# Editing a nanobody against acyl carrier protein

The target is acyl carrier protein from Methylococcaceae.

Target sequence: MDKNTVIAQLAAHLQHSAPEQTGELTPDTPLLDDWFAHSMEVIQMVLFLEQRFGIKLGDADISADNFETLDALSDFVLAKLAG

Starting nanobody, numbered sequentially along its chain: QVQLAETGGGLVQPGGARTLSCAASESVSSFELLGWYRQAPGKPRELVAEIDDDGETFYGDSLKGRFTISRDNAANTVNLQMNNLAPEDTALYYCNAWRMPNNVVKSYWGQGTQVTVSS

Predicted structure:
């Protein structure tokens, strides 16, 4: 699975779970102030990642560094898939 | 200007089968992700199936292995084979595609094709 495919899957989830957010998405778009402004949005993303990719997230994985952009989050997902 | 056109909808008896087809105005190999979504009246749109550029597939949880997505590069289509249809499968089915031109995530959607499973 390549990085651009993972980014597309993450973006599809964000647009469906937060339809009020209409801004352009790039791999570098900051997510923490808008898309992940509340803990519910982060929790929904964690559940999506675990279900969609078959990975497990611990408390240390749920961090600003991993969730700040699609670029960071996709790198995290790929690292988890690689083991 | 990417255009997606769904065909194959209609009225189906319970237990029946149907193949939906999505024709694309550009090569289907140019997209990172292709898929089918559906929306029943009064419900949110939900993922049915998706297929990536390597041919890896993913299906929504509620389908119980009854649906199969495939890509036909020669025909330039994305197809959804639906088997053992039930009234709960009644919905407007949308084809979609995703890619990142110029590092921007772009999505494209068809107008949808209605599948109605009679009770």
């Amino acid at each position: 699975m390549d990085k651009n495919t993972v980014i597309a899957q993450l973006a599809a989830h964000l647009q469906h779970s937060a339809p009020e957010q209409t801004g352009e998405l790039t791999p570098d778009t900051p997510l923490l102030d808008d898309w992940f402004a509340h803990s519910m949005e982060v929790i929904q993303m964690v559940l999506f990642l675990e279900q969609r990719f078959g990975i497990k997230l611990g408390d240390a994985d749920i961090s600003a560094d991993n969730f700040e952009t699609l670029d960071a989050l996709s790198d995290f997902v790929l690292a988890k898939l690689a083991g | 200007q990417v255009q997606l056109a769904e065909t194959g909808g209609g009225l189906v008896q319970p237990g029946g089968a149907r193949t939906l087809s999505c024709a694309a105005s550009e090569s289907v190999s140019s997209f990172e992700l292709l898929g089918w979504y559906r929306q029943a009246p009064g419900k949110p749109r939900e993922l049915v199936a998706e297929i990536d550029d390597d041919g890896e597939t993913f299906y929504g949880d509620s389908l119980k292995g009854r649906f199969t997505i495939s890509r036909d590069n020669a025909a330039n289509t994305v197809n959804l084979q639906m088997n053992n249809l039930a009234p709960e499968d009644t919905a407007l089915y949308y084809c979609n595609a995703w890619r990142m031109p110029n590092n921007v995530v772009k999505s494209y959607w068809g107008q949808g094709t209605q599948v109605t499973v009679s009770s």

All structures and outcomes here come from comparing computed models, and none is measured.

## Round 1

Problem: The starting nanobody is the first template, the design to beat. In its CDR2, E50 forms a salt bridge with target R52, and F58 rests against that arginine. What do E50F and F58D do?

Solution: The pair comes out behind in the prediction, with no reliable placement on the target. Losing both partners of target R52 may be responsible.

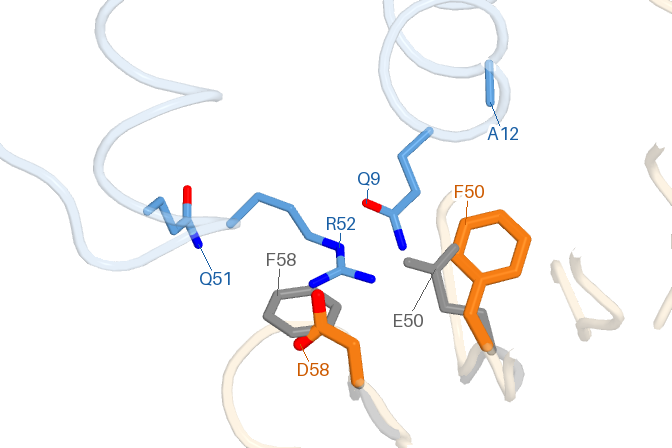
E50F and F58D overlaid on the template's pose near target Q51 and R52, with old side chains gray, new ones orange and target residues blue. Dashes in these pictures mark polar contacts in a single prediction; the text follows the consensus of the predictions, so the two can differ.

## Round 2

Problem: Binder E32, in CDR1, touches target N4 and lies near the like charge of target D2. How does E32I fare?

Solution: Computed binding stays about level, so the template stands. Isoleucine meets target N4 and A8, and binder D53 no longer lies near target D2. Easing charge repulsion is apparently not enough.

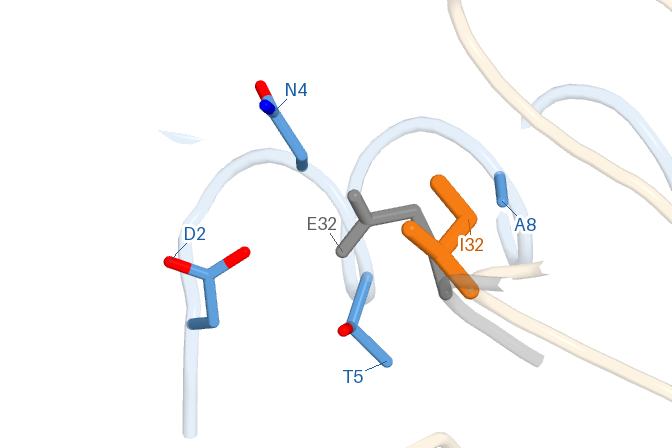
E32I beside target D2, N4, T5 and A8.

## Round 3

Problem: Binder E50 pairs with target R52, while N103, in CDR3, touches target P27. What follows from E50Y with N103Q?

Solution: The variant is less likely to bind, by the model, and is dropped. Its pose is uncertain; tyrosine's inability to keep the salt bridge is one possible cause.

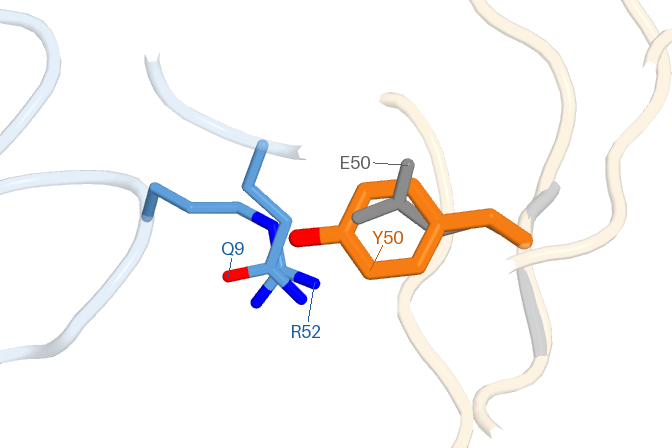
E50Y overlaid on the template's pose near target Q9 and R52.

## Round 4

Problem: In CDR2, binder D52 touches target T5, and binder F58 touches target R52. What happens with D52N and F58V?

Solution: Computed binding goes down, and the template stays. No dependable pose emerges. Valine may be too short to cover the arginine, though either edit could be responsible.

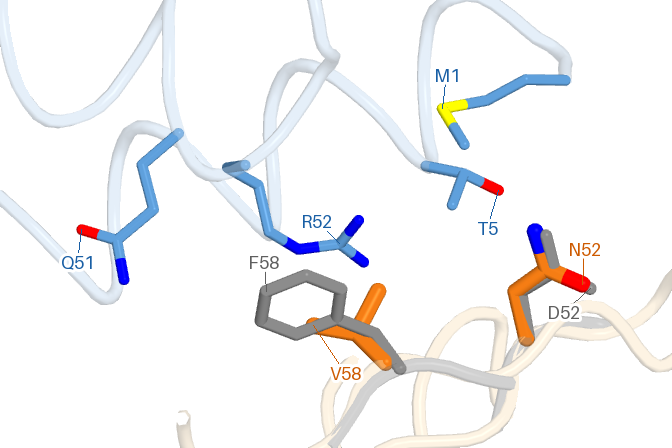
D52N and F58V overlaid on the template's pose near target T5 and R52.

## Round 5

Problem: E50Q puts an amide in place of the binder acid that pairs with target R52. What is the effect?

Solution: The edit is expected to hurt and is discarded. The model cannot settle on a pose. Since glutamine is about glutamate's size, the negative charge is probably what matters.

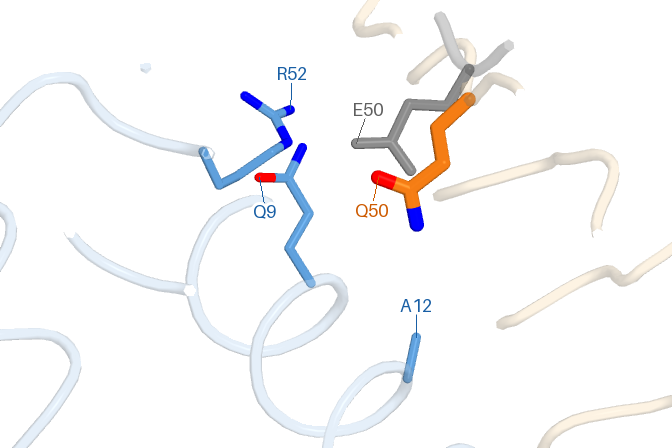
E50Q beside target Q9, A12 and R52.

## Round 6

Problem: E50Y and N103S replace the binder residues contacting target R52 and P27, respectively. How do they compare with the template?

Solution: They come out behind in the prediction and are not kept. The contacts are uncertain, but the result again fits a need for the salt bridge.

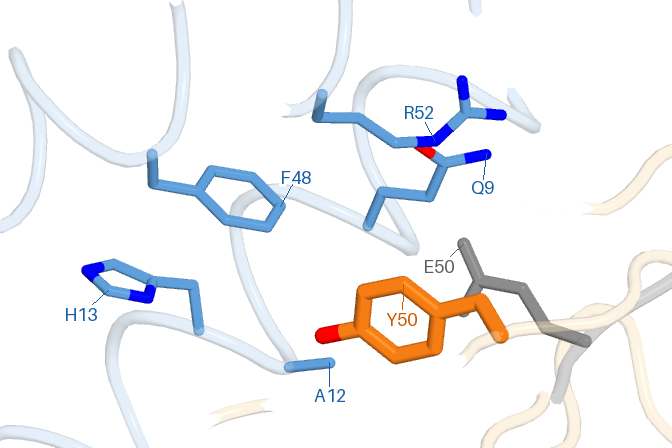
E50Y among target Q9, H13, F48 and R52.

## Round 7

Problem: Binder L33, in CDR1, lies against A8 and Q9 on a target helix. What does L33F do?

Solution: By the model, binding becomes less likely, so leucine stays. No trustworthy pose is found; the aromatic ring may fit poorly against the helix.

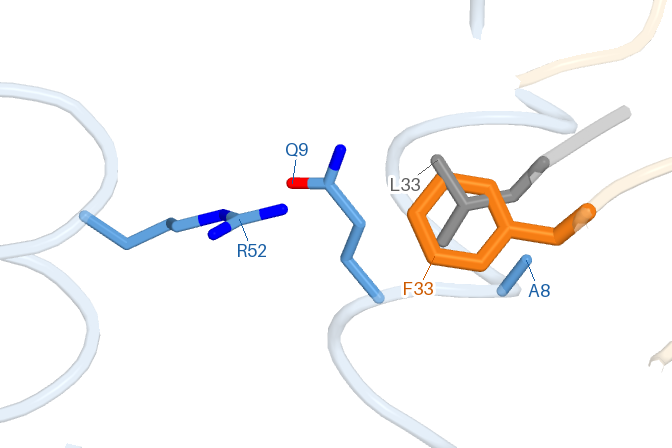
L33F beside target A8, Q9 and R52.

## Round 8

Problem: Binder L33 meets target A8 and Q9, and binder N103 meets target P27. What about L33S with N103R?

Solution: Computed binding falls, and neither edit is kept. The placement is unresolved. Serine may give up useful nonpolar contact, although the arginine could also contribute.

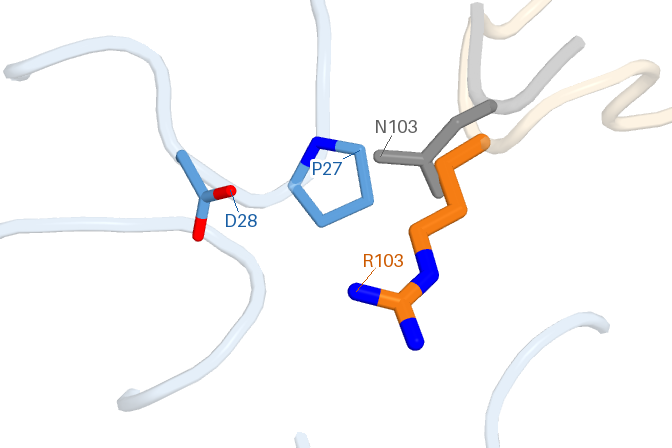
N103R overlaid on the template's pose near target P27 and D28.

## Round 9

Problem: In the binder's CDR3, W98 covers target A11, A12 and Q15, while M100 touches target N4, I7 and P27. How do W98M and M100S fare?

Solution: Together they are expected to hurt, leaving the template unchanged. The pose is unreliable, perhaps because both side chains shrink and offer less hydrophobic surface.

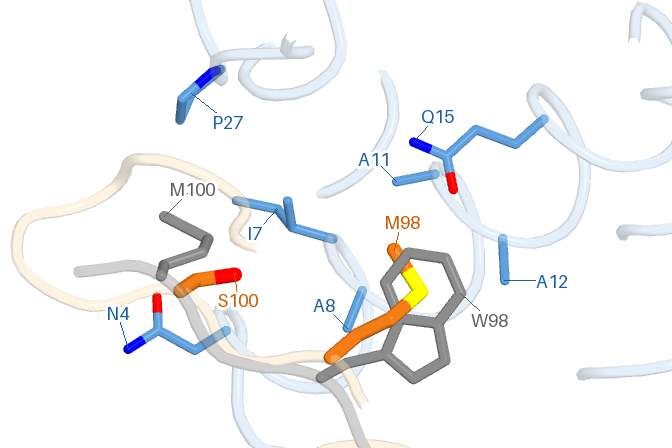
W98M and M100S near target N4, I7, A11, A12, Q15 and P27.

## Round 10

Problem: Binder E32 sits by target D2 and N4, and binder M100 meets target N4, I7 and P27. What do E32N and M100V bring?

Solution: This design comes out far ahead in the prediction and becomes the template. Binder N32 touches target N4 and hydrogen-bonds to target T5. Binder V100 nestles against target N4, I7 and A8, with a backbone hydrogen bond to that N4.

Elsewhere, binder N103 gains a hydrogen bond to target D28, and binder F58 reaches target Q51. Binder V105 trades target A11 for T26, and binder V104 leaves target E24. Less repulsion and a closer fit along the helix may explain the gain, but neither edit can be credited alone.

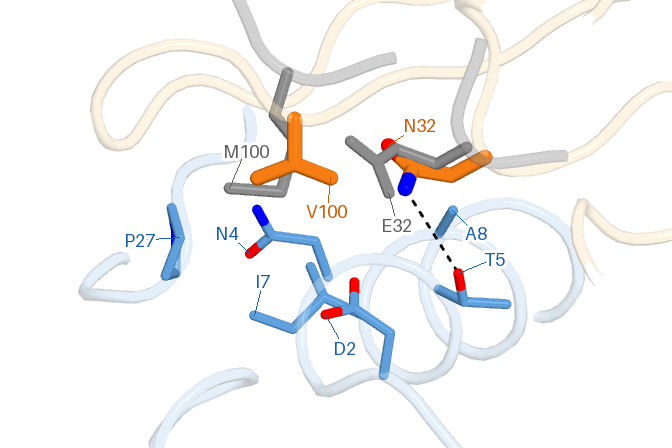
E32N and M100V near target D2, N4, T5, I7 and A8.

## Round 11

Problem: Binder V105, in CDR3, lies along target loop residues L25, T26 and P27, with a backbone-to-backbone hydrogen bond to L25. Binder L33 meets target A8 and Q9. What do L33Q and V105M do?

Solution: Computed binding drops sharply, and the template holds. No clear pose results. A polar group against the helix or a longer side chain at the loop could be the cause.

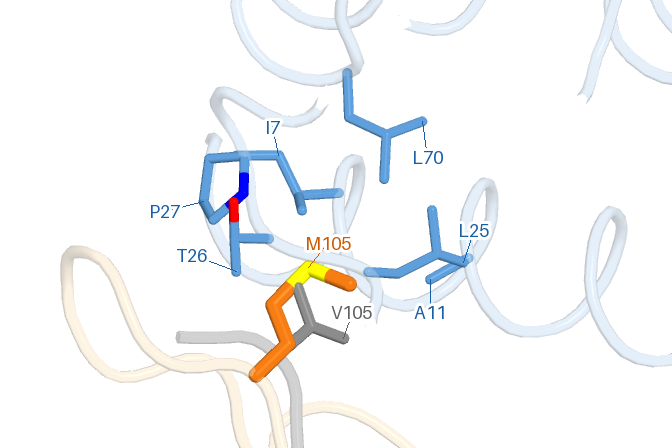
V105M near target I7, L25, T26 and P27.

## Round 12

Problem: Binder V105 rests on target L25, T26 and P27. How does V105W alone fare?

Solution: It is far less likely to bind, by the model, and is set aside. The nanobody has no convincing placement, possibly because tryptophan is too bulky here.

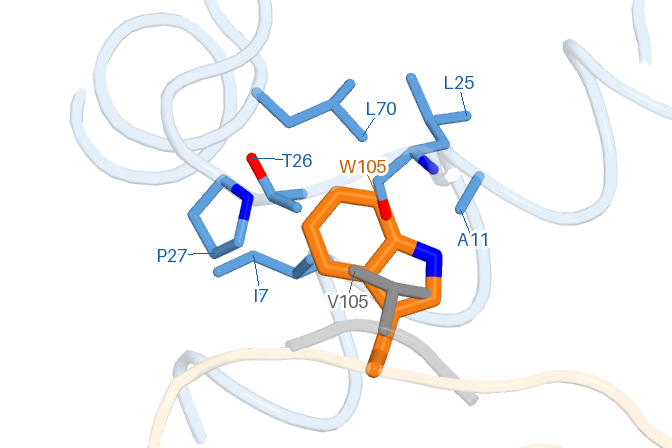
V105W near target I7, L25, T26 and P27.

## Round 13

Problem: V105I adds one carbon to the same binder side chain beside target L25, T26 and P27. What changes?

Solution: Computed binding goes up, and the edit joins the template. Isoleucine keeps those neighbors and reaches target I7 and A11, although the backbone hydrogen bond is no longer seen. Binder framework residue Y37 also meets target H16. The extra carbon seems to fill space between helix and loop without crowding it.

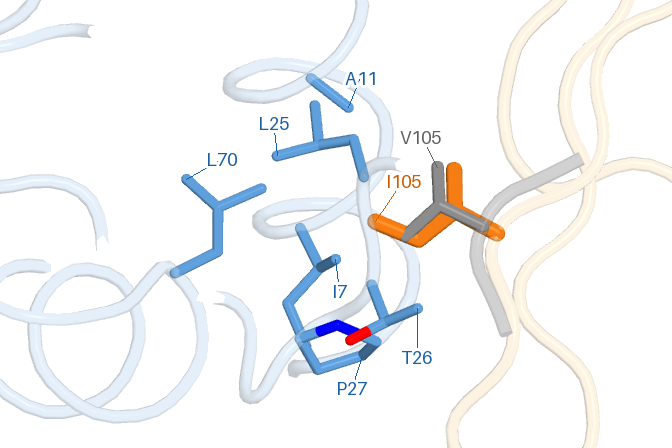
V105I among target I7, A11, L25, T26 and P27.

## Round 14

Problem: Binder L33 touches target A8 and Q9, while binder N103 touches target P27 and hydrogen-bonds to target D28. What follows from L33I with N103E?

Solution: The pair lands far behind in the prediction and is dropped. Binder I33 keeps leucine's partners, but binder E103 only grazes target T26 and P27. Losing the hydrogen bond and bringing an acid near target D28 may be costly, as may isoleucine's different branching.

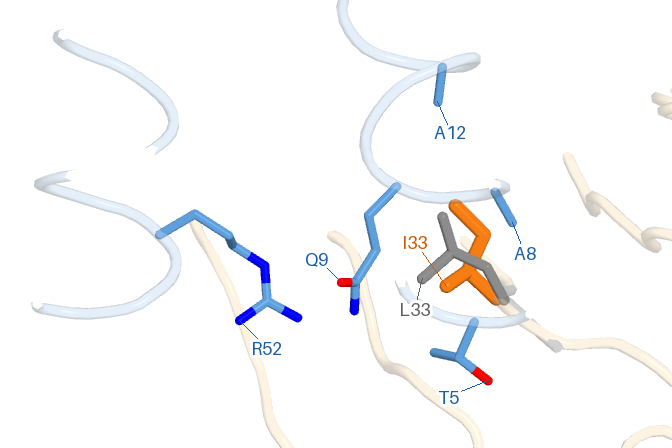
L33I beside target T5, A8, Q9 and A12.

## Round 15

Problem: Binder N32 touches target N4 and hydrogen-bonds to target T5, while binder L33 meets target A8 and Q9. What about N32I with L33Y?

Solution: These edits are expected to hurt greatly, so the template remains. The pose is unresolved. Isoleucine's side chain cannot hydrogen-bond, and tyrosine may crowd the helix.

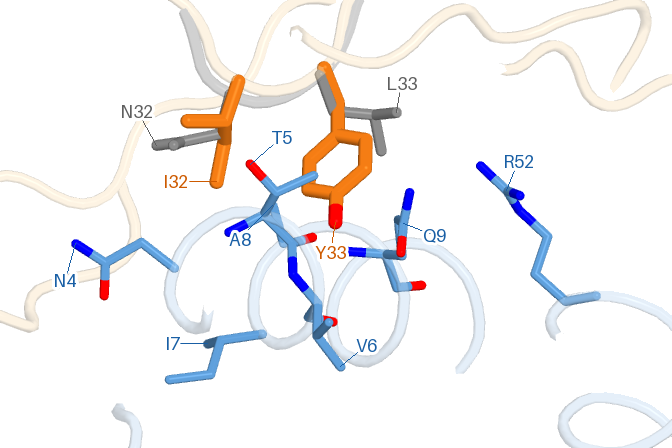
N32I and L33Y overlaid on the template's pose near target N4, T5, A8 and Q9.

## Round 16

Problem: Binder L33 contacts target A8 and Q9, and binder V100 contacts target N4, I7 and A8. How do L33Y and V100A fare?

Solution: Computed binding falls steeply, and both edits are discarded. Without a reliable pose, excess bulk at binder position 33 and lost packing at 100 both remain plausible causes.

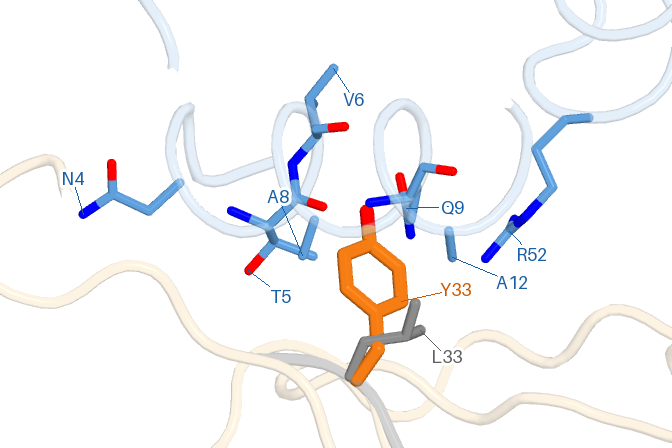
L33Y overlaid on the template's pose near target T5, A8 and Q9.

## Round 17

Problem: Binder N32 touches target N4 and T5, hydrogen-bonding to the latter. What does N32D do?

Solution: The edit comes out behind in the prediction, so asparagine stays. Aspartate still touches target N4, but loses the hydrogen bond and puts a negative charge near target D2. Both changes probably contribute.

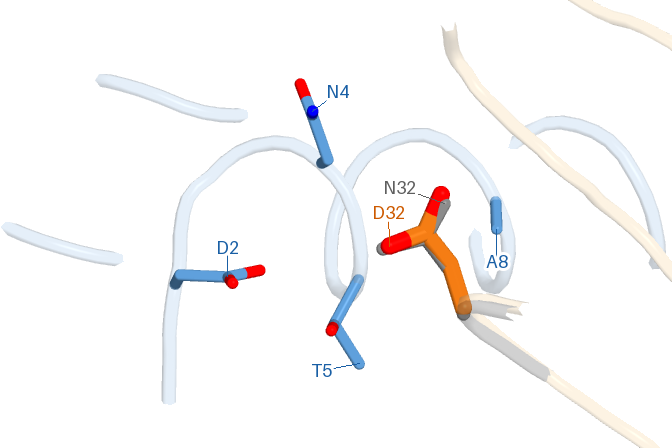
N32D beside target D2, N4 and T5.

## Round 18

Problem: Binder D52 touches target T5 and hydrogen-bonds to target Q9, while binder V104, in CDR3, only brushes target P27. What do D52L and V104R bring?

Solution: The variant is more likely to bind, by the model, and becomes the template. Binder L52 lies against target T5 and Q9, while binder R104 still just skims target P27. Binder Y37 loses target H16, and binder F58 and D61 lose target Q51. Leucine's packing may outweigh these losses, but the contacts do not settle which edit helps.

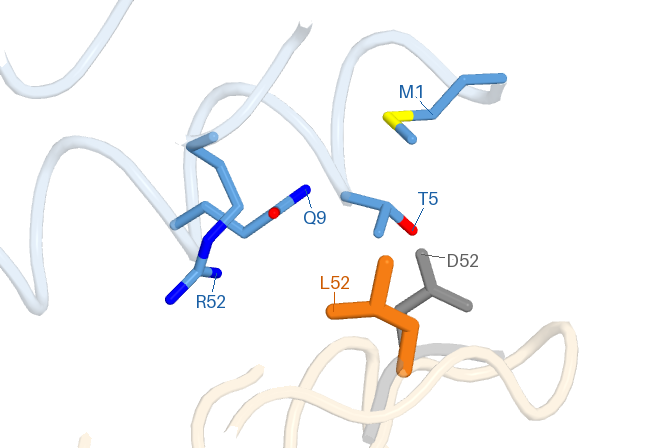
D52L near target M1, T5, Q9 and R52.

## What this target wants

The best design carries E32N, D52L, M100V, V104R and V105I. It comes out far ahead of the start in the prediction, with a confidently modelled interface.

Final sequence: QVQLAETGGGLVQPGGARTLSCAASESVSSFNLLGWYRQAPGKPRELVAEILDDGETFYGDSLKGRFTISRDNAANTVNLQMNNLAPEDTALYYCNAWRVPNNRIKSYWGQGTQVTVSS

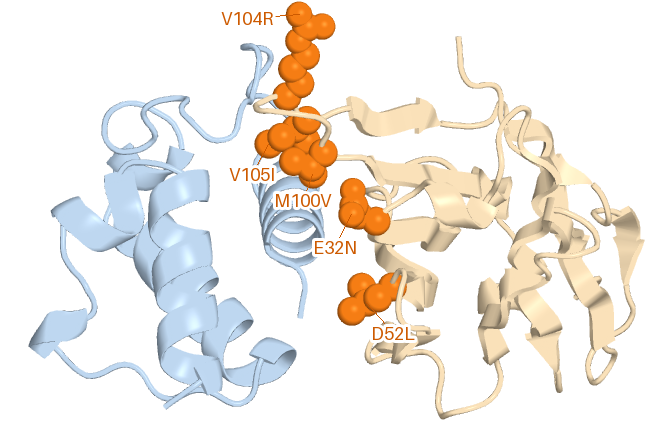
The final complex, with the target pale blue, the binder pale orange and side chains that differ from the start as orange spheres.

The predictions favor closely fitted hydrophobic side chains along the target helix from N4 to Q15: binder L33, L52, W98 and V100, with I105 spanning helix and loop. Around them, they favor matched polar partners: binder E50 for target R52, which binder F58 also covers, and neutral amides at binder 32 and 103 for target T5 and D28. Single edits support the choices at binder 32, 33, 50 and 105; the others rest on contacts and paired edits.

The predictions argue against removing the charge at binder 50, placing an acid at 32 and possibly 103, or putting aromatic bulk at 33 or 105. Every variant that replaces binder L33 or E50 comes out behind in the prediction.